# Substitutions in an antibody Fv against ribosomal protein uL23

The target was uL23, a protein of the large ribosomal subunit, from Alphaproteobacteria.

Target sequence: MKKLSAYDVIVSPVITEKATLVSEANQIIFNVAPRATKTEIKAAVEQLFKVKVTAVNTLVRKGKLKTFRGRRALQSDTKKAIVTLAEGQHIDISTGL

Starting Fv: VH: EVQLVQSGAEVKKPGASVKVSCKASGYSFTKGIFHWVRQAPGQGLEWIGGILVQNGRTFYRRKFQGRVTMTADTSTSTVYMELSSLRSEDTAVYYCAREGYETFDAFAYWGQGTLVTVSS VL: DVQVTQSPSSLSASVGDRVTITCRSSQSIDPNFPGNSLSWYLHKPGKAPQLLIYEISNRASGVPDRFSGSGSGTDFTLTISSLQPEDFATYYCQQSYGKSVTFGQGTKVEIK

Structure prediction before any mutation:
Amino acid sequence: MKKLSAYDVIVSPVITEKATLVSEANQIIFNVAPRATKTEIKAAVEQLFKVKVTAVNTLVRKGKLKTFRGRRALQSDTKKAIVTLAEGQHIDISTGL
Amino acid sequence: EVQLVQSGAEVKKPGASVKVSCKASGYSFTKGIFHWVRQAPGQGLEWIGGILVQNGRTFYRRKFQGRVTMTADTSTSTVYMELSSLRSEDTAVYYCAREGYETFDAFAYWGQGTLVTVSS
Amino acid sequence: DVQVTQSPSSLSASVGDRVTITCRSSQSIDPNFPGNSLSWYLHKPGKAPQLLIYEISNRASGVPDRFSGSGSGTDFTLTISSLQPEDFATYYCQQSYGKSVTFGQGTKVEIK
């Protein structure tokens, strides 16, 4: 199967009060494709944002079976990545687009 | 196939601003990294900066920092470059370009160019 | 700023000739930045630039196999194995390095 494109690996930035605290440690949190590996996430962030990444940590939230309008459906897994940037590197995350 | 169509030629006086548009078609616009490159008469190609459409993040060459603004409008599939405080040396053909979908850092698609003339 | 220098600045050649253009990046390029990439473009007056080679040696879609790229470190080469009439143009290398993009000054290939 085709490998994930960098555009498909990085889904969206996480913009929360907790994510703001992490940014003080030169880290950015992204929602990423659930099947993306740490290596793919590192490469995608470097390619899209033109920065050097020194570490990637991932958190997986397992999908649960849910009922909606009388139908049962399995929710997909979700994955977040905490991406650490090299010293002097930064990514400005903007919202509203 | 990706096509980039730019706005028409502009004539400006020193101190004015110019805003050049670049409309993408033939491919999804919601993703991409676009760049602006210019060529002054008798000169080579000069990179100005780029924009990641997904979040509006920009990368400007230091020479243009403070005078250039790049934006994207996903509803119209258009990127813009605005250059302020124009000088005669800003007279050039301005190109928009897009990085390849799977080949980053190489400019695979180019607009036709927009001549901007700055004269008193 | 990163500097990229092409050699020669111009050359005269005949159809069928083998043409070699070199591109050298300055020592100020930081090799620790990811995405260190070198590309080659063809540019004719009145037309948009055309990508020939990306990532040092890969031909872009639709580019004839007479064009090839090679190199490593700070030294890179574009070779045209048998020059055709449509190849008379100005050629640019482009170094991408993190957020920085630099074009060489160009090499004009003229008919002898």

The site spanned two helical patches (Ala6 to Asp8 and Glu46 to Phe49), a mostly strand segment (Ile10 to Pro13) and two loops (Lys50 to Lys52 and Gln89 to Ile93). Antibody residues are marked VH or VL and numbered sequentially along each chain; unmarked numbered residues belong to the target. All structures and effects on binding were a prediction model's presumably reasonable guesses, and none was measured.

## VL Lys99 to Ser

In the starting design, VL Lys99 of CDR-L3 lay against Lys50 and hydrogen-bonded to the backbone of His90. With Ser in its place, the modelled interaction got stronger, and this mutant became the current lead.

The serine formed a backbone-to-backbone hydrogen bond with Lys50. Elsewhere, VH Ile33 moved from Leu48 to Lys50, VH Arg57 bonded to the Phe49 backbone, and the VL Asn32 backbone bonded to Lys42, while VH Lys31 lost its salt bridge with Asp8. Removing a long, positive side chain from beside Lys50 probably eased crowding or repulsion.

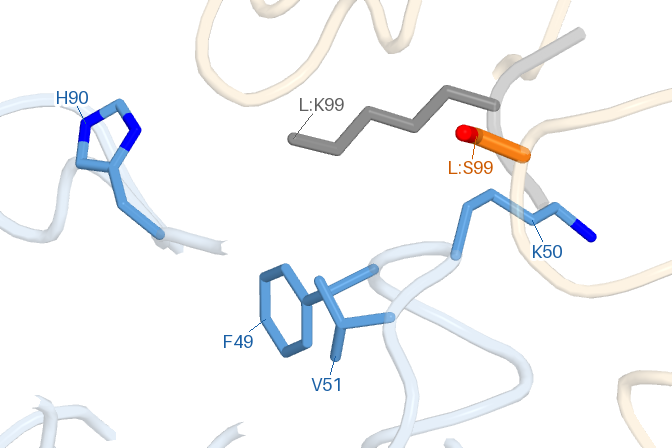
VL Lys99 to Ser, with the old side chain gray, the new one orange, and target Phe49, Lys50, Val51 and His90 blue. Only one of the repeated predictions is pictured each time, with dashes for its possible hydrogen bonds; the description keeps to bonds found in a majority of the models.

## VL Asn32 to Phe

VL Asn32 in CDR-L1, whose backbone hydrogen-bonded to Lys42, was changed to Phe. The predicted effect was strongly negative, and the Fv could no longer be placed reliably on the target. A backbone contact alone did not explain this; the small polar side chain may have helped shape the loop.

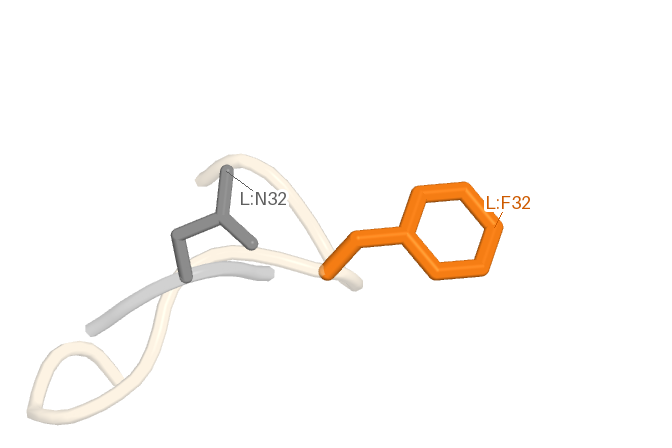
VL Asn32 to Phe, overlaid on the current lead's pose, with no target residue near enough to draw.

## VL Ser99 to Trp

Trp replaced VL Ser99, which shared a backbone hydrogen bond with Lys50. The modelled interaction became much weaker, with no dependable binding pose. Since Ser outperformed both Lys and Trp, the space beside Lys50 seemed to suit a small residue.

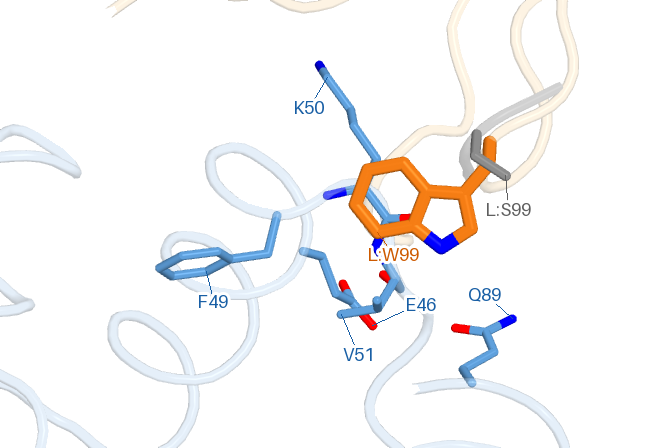
VL Ser99 to Trp, overlaid on the current lead's pose, near target Glu46, Phe49, Lys50, Val51 and Gln89.

## VH Lys31 to Leu

VH Lys31 in CDR-H1 rested on Tyr7 in the current lead. Substituting Leu had a large negative predicted effect and left the pose uncertain. Leucine offered a hydrocarbon surface but no charge, so a positive group near Asp8 may have mattered even though the current lead showed no salt bridge there.

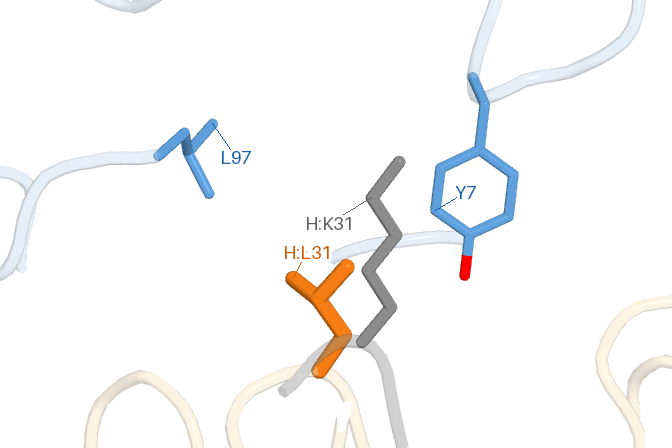
VH Lys31 to Leu, with target Tyr7 and Leu97.

## VH Leu52 to Gln and VL Pro34 to Leu

This mutant put Gln at VH Leu52, a CDR-H2 residue touching Phe49, and Leu at VL Pro34, a CDR-L1 residue touching Ala43. Together they weakened the modelled interaction greatly, and no trustworthy pose emerged. A polar amide might have spoiled the packing on Phe49, or losing proline might have loosened CDR-L1, but the two effects could not be separated.

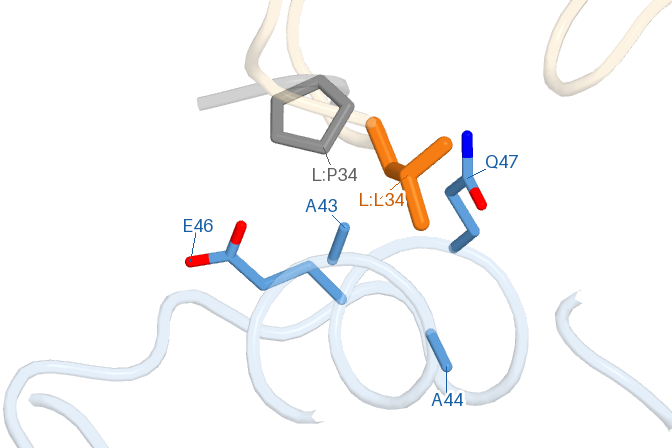
VL Pro34 to Leu, overlaid on the current lead's pose, beside target Ala43, Ala44, Glu46 and Gln47.

## VH Glu99 to Asp

VH Glu99 in CDR-H3, a salt-bridge partner of Lys50, was shortened to Asp. The predicted effect was sharply negative, and the complex had no settled arrangement. The charge was unchanged, which suggested that the carboxylate needed glutamate's extra methylene to reach the lysine.

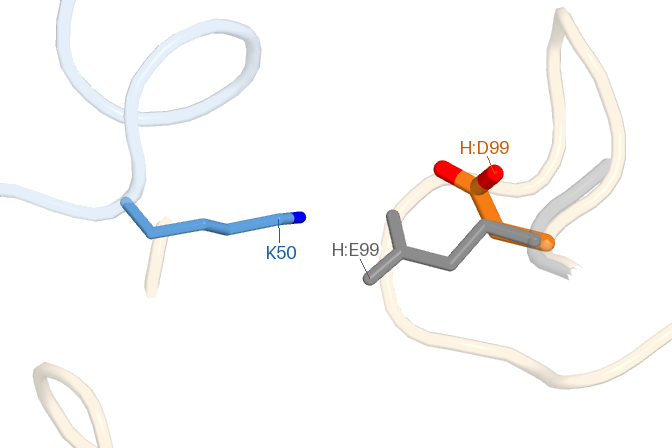
VH Glu99 to Asp, overlaid on the current lead's pose, with target Lys50.

## VL Phe33 to Tyr

VL Phe33 in CDR-L1 lay against Glu46, Val51 and Lys52, and Tyr added a hydroxyl to its ring. The modelled interaction got far weaker. The pose was too uncertain to show new contacts, but the hydroxyl may have lacked room or a hydrogen-bond partner.

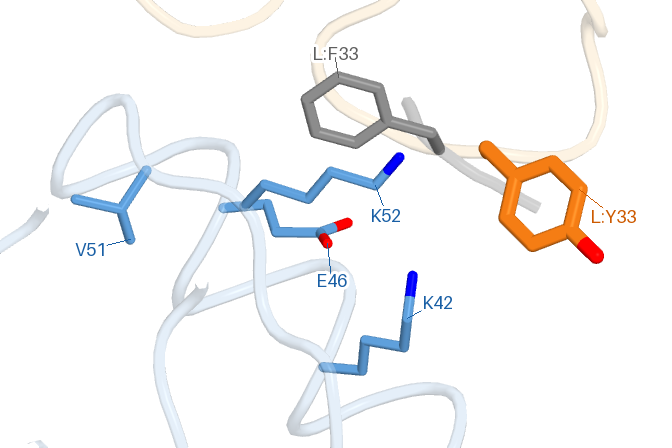
VL Phe33 to Tyr, overlaid on the current lead's pose, among target Lys42, Glu46, Val51 and Lys52.

## VH Tyr101 to Val

Val was tried at VH Tyr101, a CDR-H3 residue that leaned on Tyr7. The predicted effect was about neutral, and the current lead was kept. Valine made no consistent target contact, so the packing between the two tyrosines apparently contributed little.

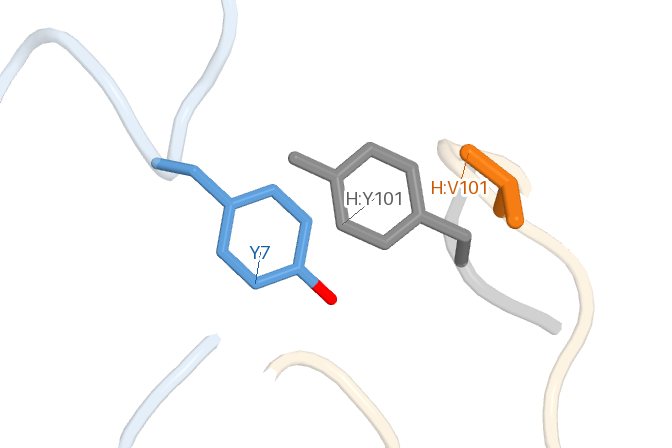
VH Tyr101 to Val, with target Tyr7.

## VH Asn55 to Phe

VH Asn55 in CDR-H2 grazed Phe49, Asp92 and Gly96. When it was changed to Phe, the modelled interaction grew much stronger, and the mutant took over as the current lead.

The ring settled against Ile10, Val11, Pro13 and Phe49, probably burying a hydrophobic patch that the small amide had left uncovered. VH Lys31 regained its salt bridge with Asp8, and VH Ile33 shifted from Lys50 to Tyr7 and Leu48. VL Asn32 and VL Pro34 lost their respective contacts with Lys42 and Ala43.

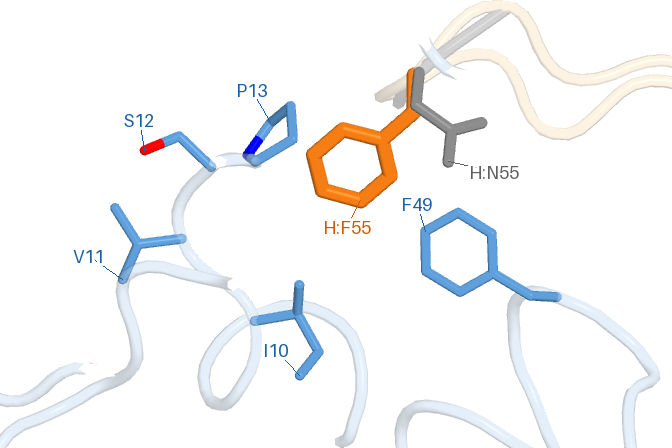
VH Asn55 to Phe, with the earlier binder overlaid on the new pose, beside target Ile10, Val11, Ser12, Pro13 and Phe49.

## VL Gly98 to Tyr

VL Gly98 in CDR-L3, in glancing contact with Lys50, was replaced by Tyr. The modelled interaction stayed about as strong, and the substitution was not carried forward. The tyrosine reached Val51, Lys52 and Gln89, but this extra packing brought no clear benefit, perhaps because losing glycine's backbone freedom offset it.

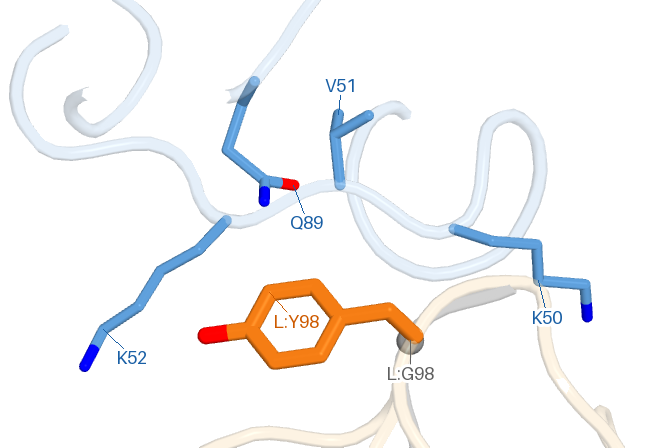
VL Gly98 to Tyr, with target Lys50, Val51, Lys52 and Gln89.

## VH Tyr101 to Phe

In the current lead, VH Tyr101 brushed Ser5 and Tyr7. Removing its hydroxyl to give Phe had essentially no predicted effect, so Tyr stayed. The new ring merely skimmed Tyr7, and, as with Val, the result pointed to a peripheral position.

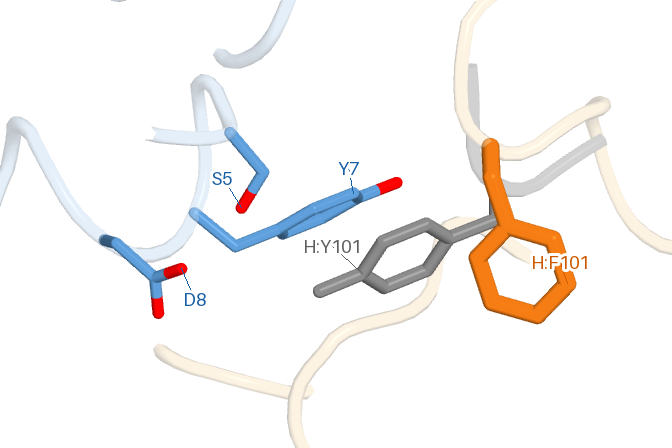
VH Tyr101 to Phe, with target Ser5, Tyr7 and Asp8.

## VH Leu52 to Tyr

VH Leu52, by then resting on both Leu48 and Phe49, was changed to Tyr. The modelled interaction held roughly steady, and the current lead stood.

Tyrosine kept both contacts and added Tyr7. However, VH Gln54 lost its hydrogen bonds to the backbones of Tyr7 and Ile10, and VH Phe55 traded Val11 for Ser12. The added packing and lost bonds may have cancelled out.

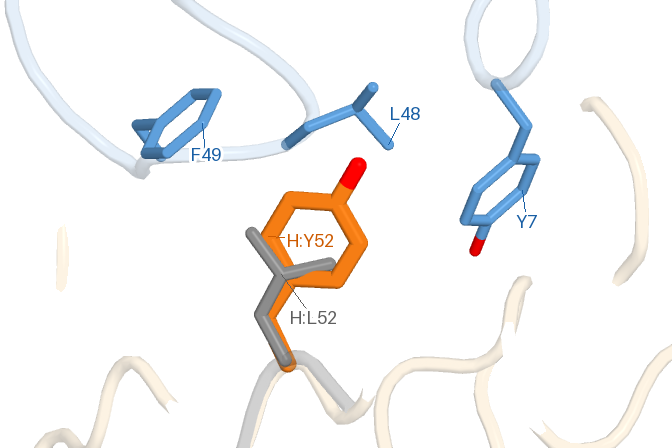
VH Leu52 to Tyr, with target Tyr7, Leu48 and Phe49.

## VH Arg57 to Tyr and VL Gly35 to Ser

Tyr replaced VH Arg57 in CDR-H2, and Ser replaced VL Gly35 in CDR-L1. The arginine had lain against Phe49 and Ile91 and hydrogen-bonded to the backbones of Phe49 and His90; the glycine had no lasting target contact. The predicted effect was positive, making this double mutant the current lead.

VH Tyr57 gave up those hydrogen bonds but covered Phe49, Ile91, Asp92 and Ile93. VL Ser35 bonded to the Glu46 backbone and touched Lys50, while the VL Asn32 backbone and VL Pro34 both engaged Lys52. Broader aromatic packing, a better anchored CDR-L1, or both could have produced the gain.

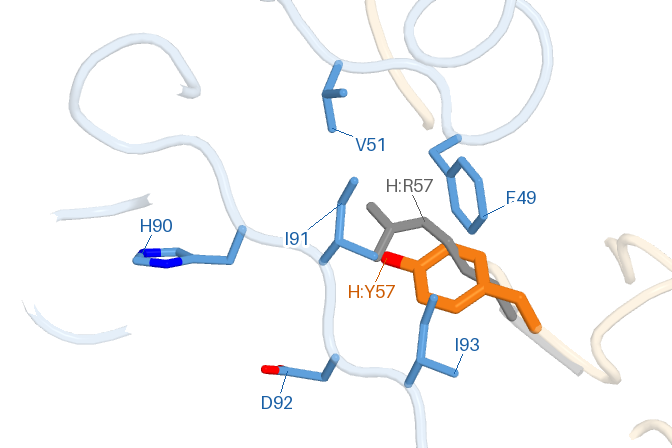
VH Arg57 to Tyr, with target Phe49, Val51, His90, Ile91, Asp92 and Ile93.

## VH Glu102 to Gln

VH Glu102 in CDR-H3 had no persistent contact with the target, and Gln removed its charge. The predicted effect was negligible, so the substitution was dropped. Glutamine found no steady partner either, suggesting that this charge mattered little to the interface.

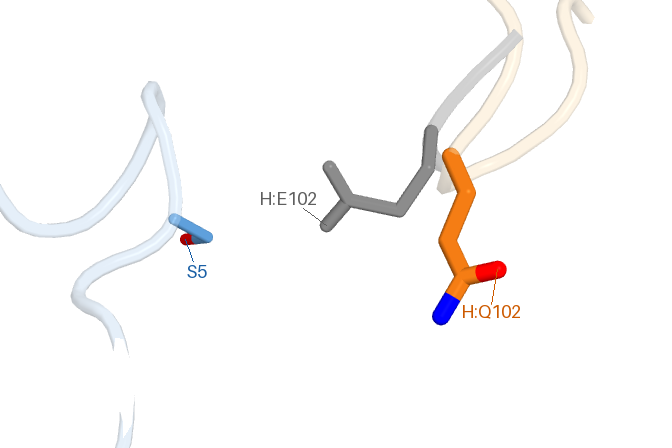
VH Glu102 to Gln, with target Ser5.

## VH Lys31 to Arg

Arg was substituted for VH Lys31, which touched Tyr7 and formed a salt bridge with Asp8. Little changed in the strength of the modelled interaction, and Lys was retained. Arginine preserved both contacts and added a hydrogen bond to Ser5. Set beside the earlier Leu mutant, this implied that either long, positive side chain would serve.

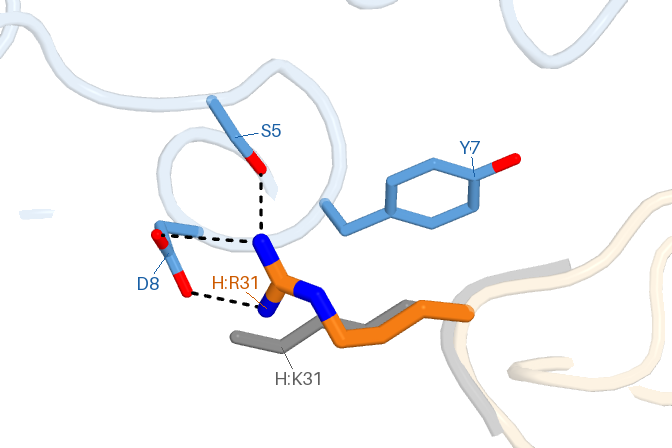
VH Lys31 to Arg, with target Ser5, Tyr7 and Asp8.

## VL Ser35 to Leu

VL Ser35 hydrogen-bonded to the Glu46 backbone and sat against Lys50. With Leu there, the predicted effect was close to neutral, and the current lead was unchanged. Leucine contacted Glu46, Lys50 and Val51, which may have compensated for the missing hydrogen bond and for VL Pro34 losing touch with Lys52.

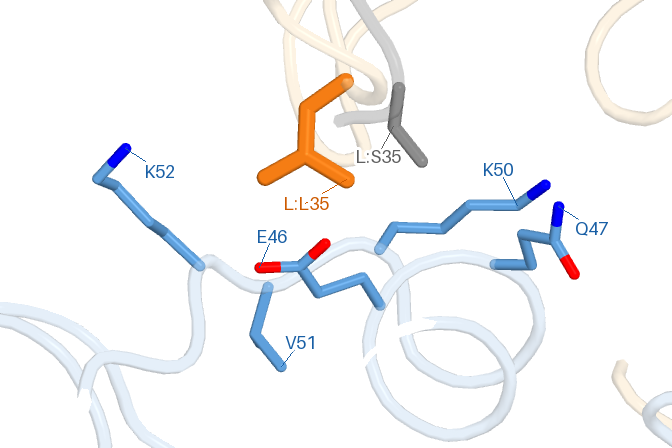
VL Ser35 to Leu, with target Glu46, Gln47, Lys50, Val51 and Lys52.

## The substitutions carried forward

The best design combined VH Asn55 to Phe, VH Arg57 to Tyr, VL Gly35 to Ser and VL Lys99 to Ser. Its modelled interaction was far stronger than that of the starting Fv, and its interface was predicted with confidence.

Final Fv: VH: EVQLVQSGAEVKKPGASVKVSCKASGYSFTKGIFHWVRQAPGQGLEWIGGILVQFGYTFYRRKFQGRVTMTADTSTSTVYMELSSLRSEDTAVYYCAREGYETFDAFAYWGQGTLVTVSS VL: DVQVTQSPSSLSASVGDRVTITCRSSQSIDPNFPSNSLSWYLHKPGKAPQLLIYEISNRASGVPDRFSGSGSGTDFTLTISSLQPEDFATYYCQQSYGSSVTFGQGTKVEIK

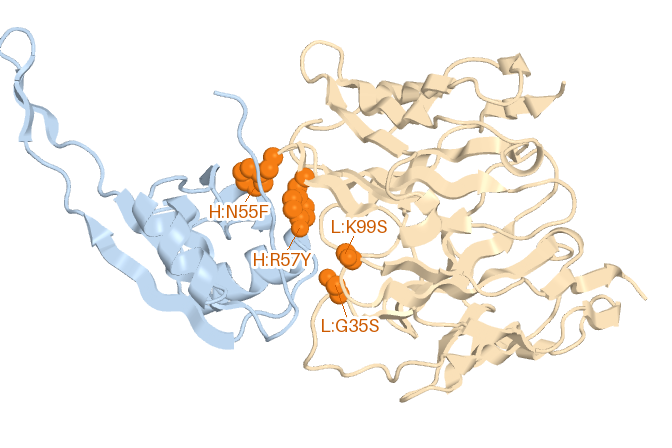
The whole final complex, with the target pale blue, the binder pale orange, and side chains that differ from the start as orange spheres.

## What the predictions favored against uL23

The predictions favored hydrophobic cover around Phe49. VH Phe55, the source of the one large gain, linked that residue to the stretch from Ile10 to Pro13, alongside Leu or Tyr at VH 52, VH Tyr57 and VH Phe59. VH Ile33 and VH Phe104 covered Tyr7 and Leu48, although, like VH Phe59, they were never varied. VH Tyr57 was tested only together with VL Ser35.

Around this patch, they favored matched charges: VH Glu99 and the unvaried VH Asp105 against Lys50, and Lys or Arg at VH 31 against Asp8. A small residue suited VL 99, and VH Gln54 held the target backbone. VL Asn32, VL Phe33 and VL Pro34 met Lys52, with Ser or Leu acceptable at VL 35.

The changes to avoid, by these predictions, were shortening VH Glu99, putting Leu at VH 31, placing Lys or Trp at VL 99, enlarging VL Asn32 or VL Phe33, and pairing Gln at VH 52 with Leu at VL 34. The substitutions at VH 101, VH 102 and VL 98 made little difference, and extra contacts alone did not ensure a stronger modelled interaction.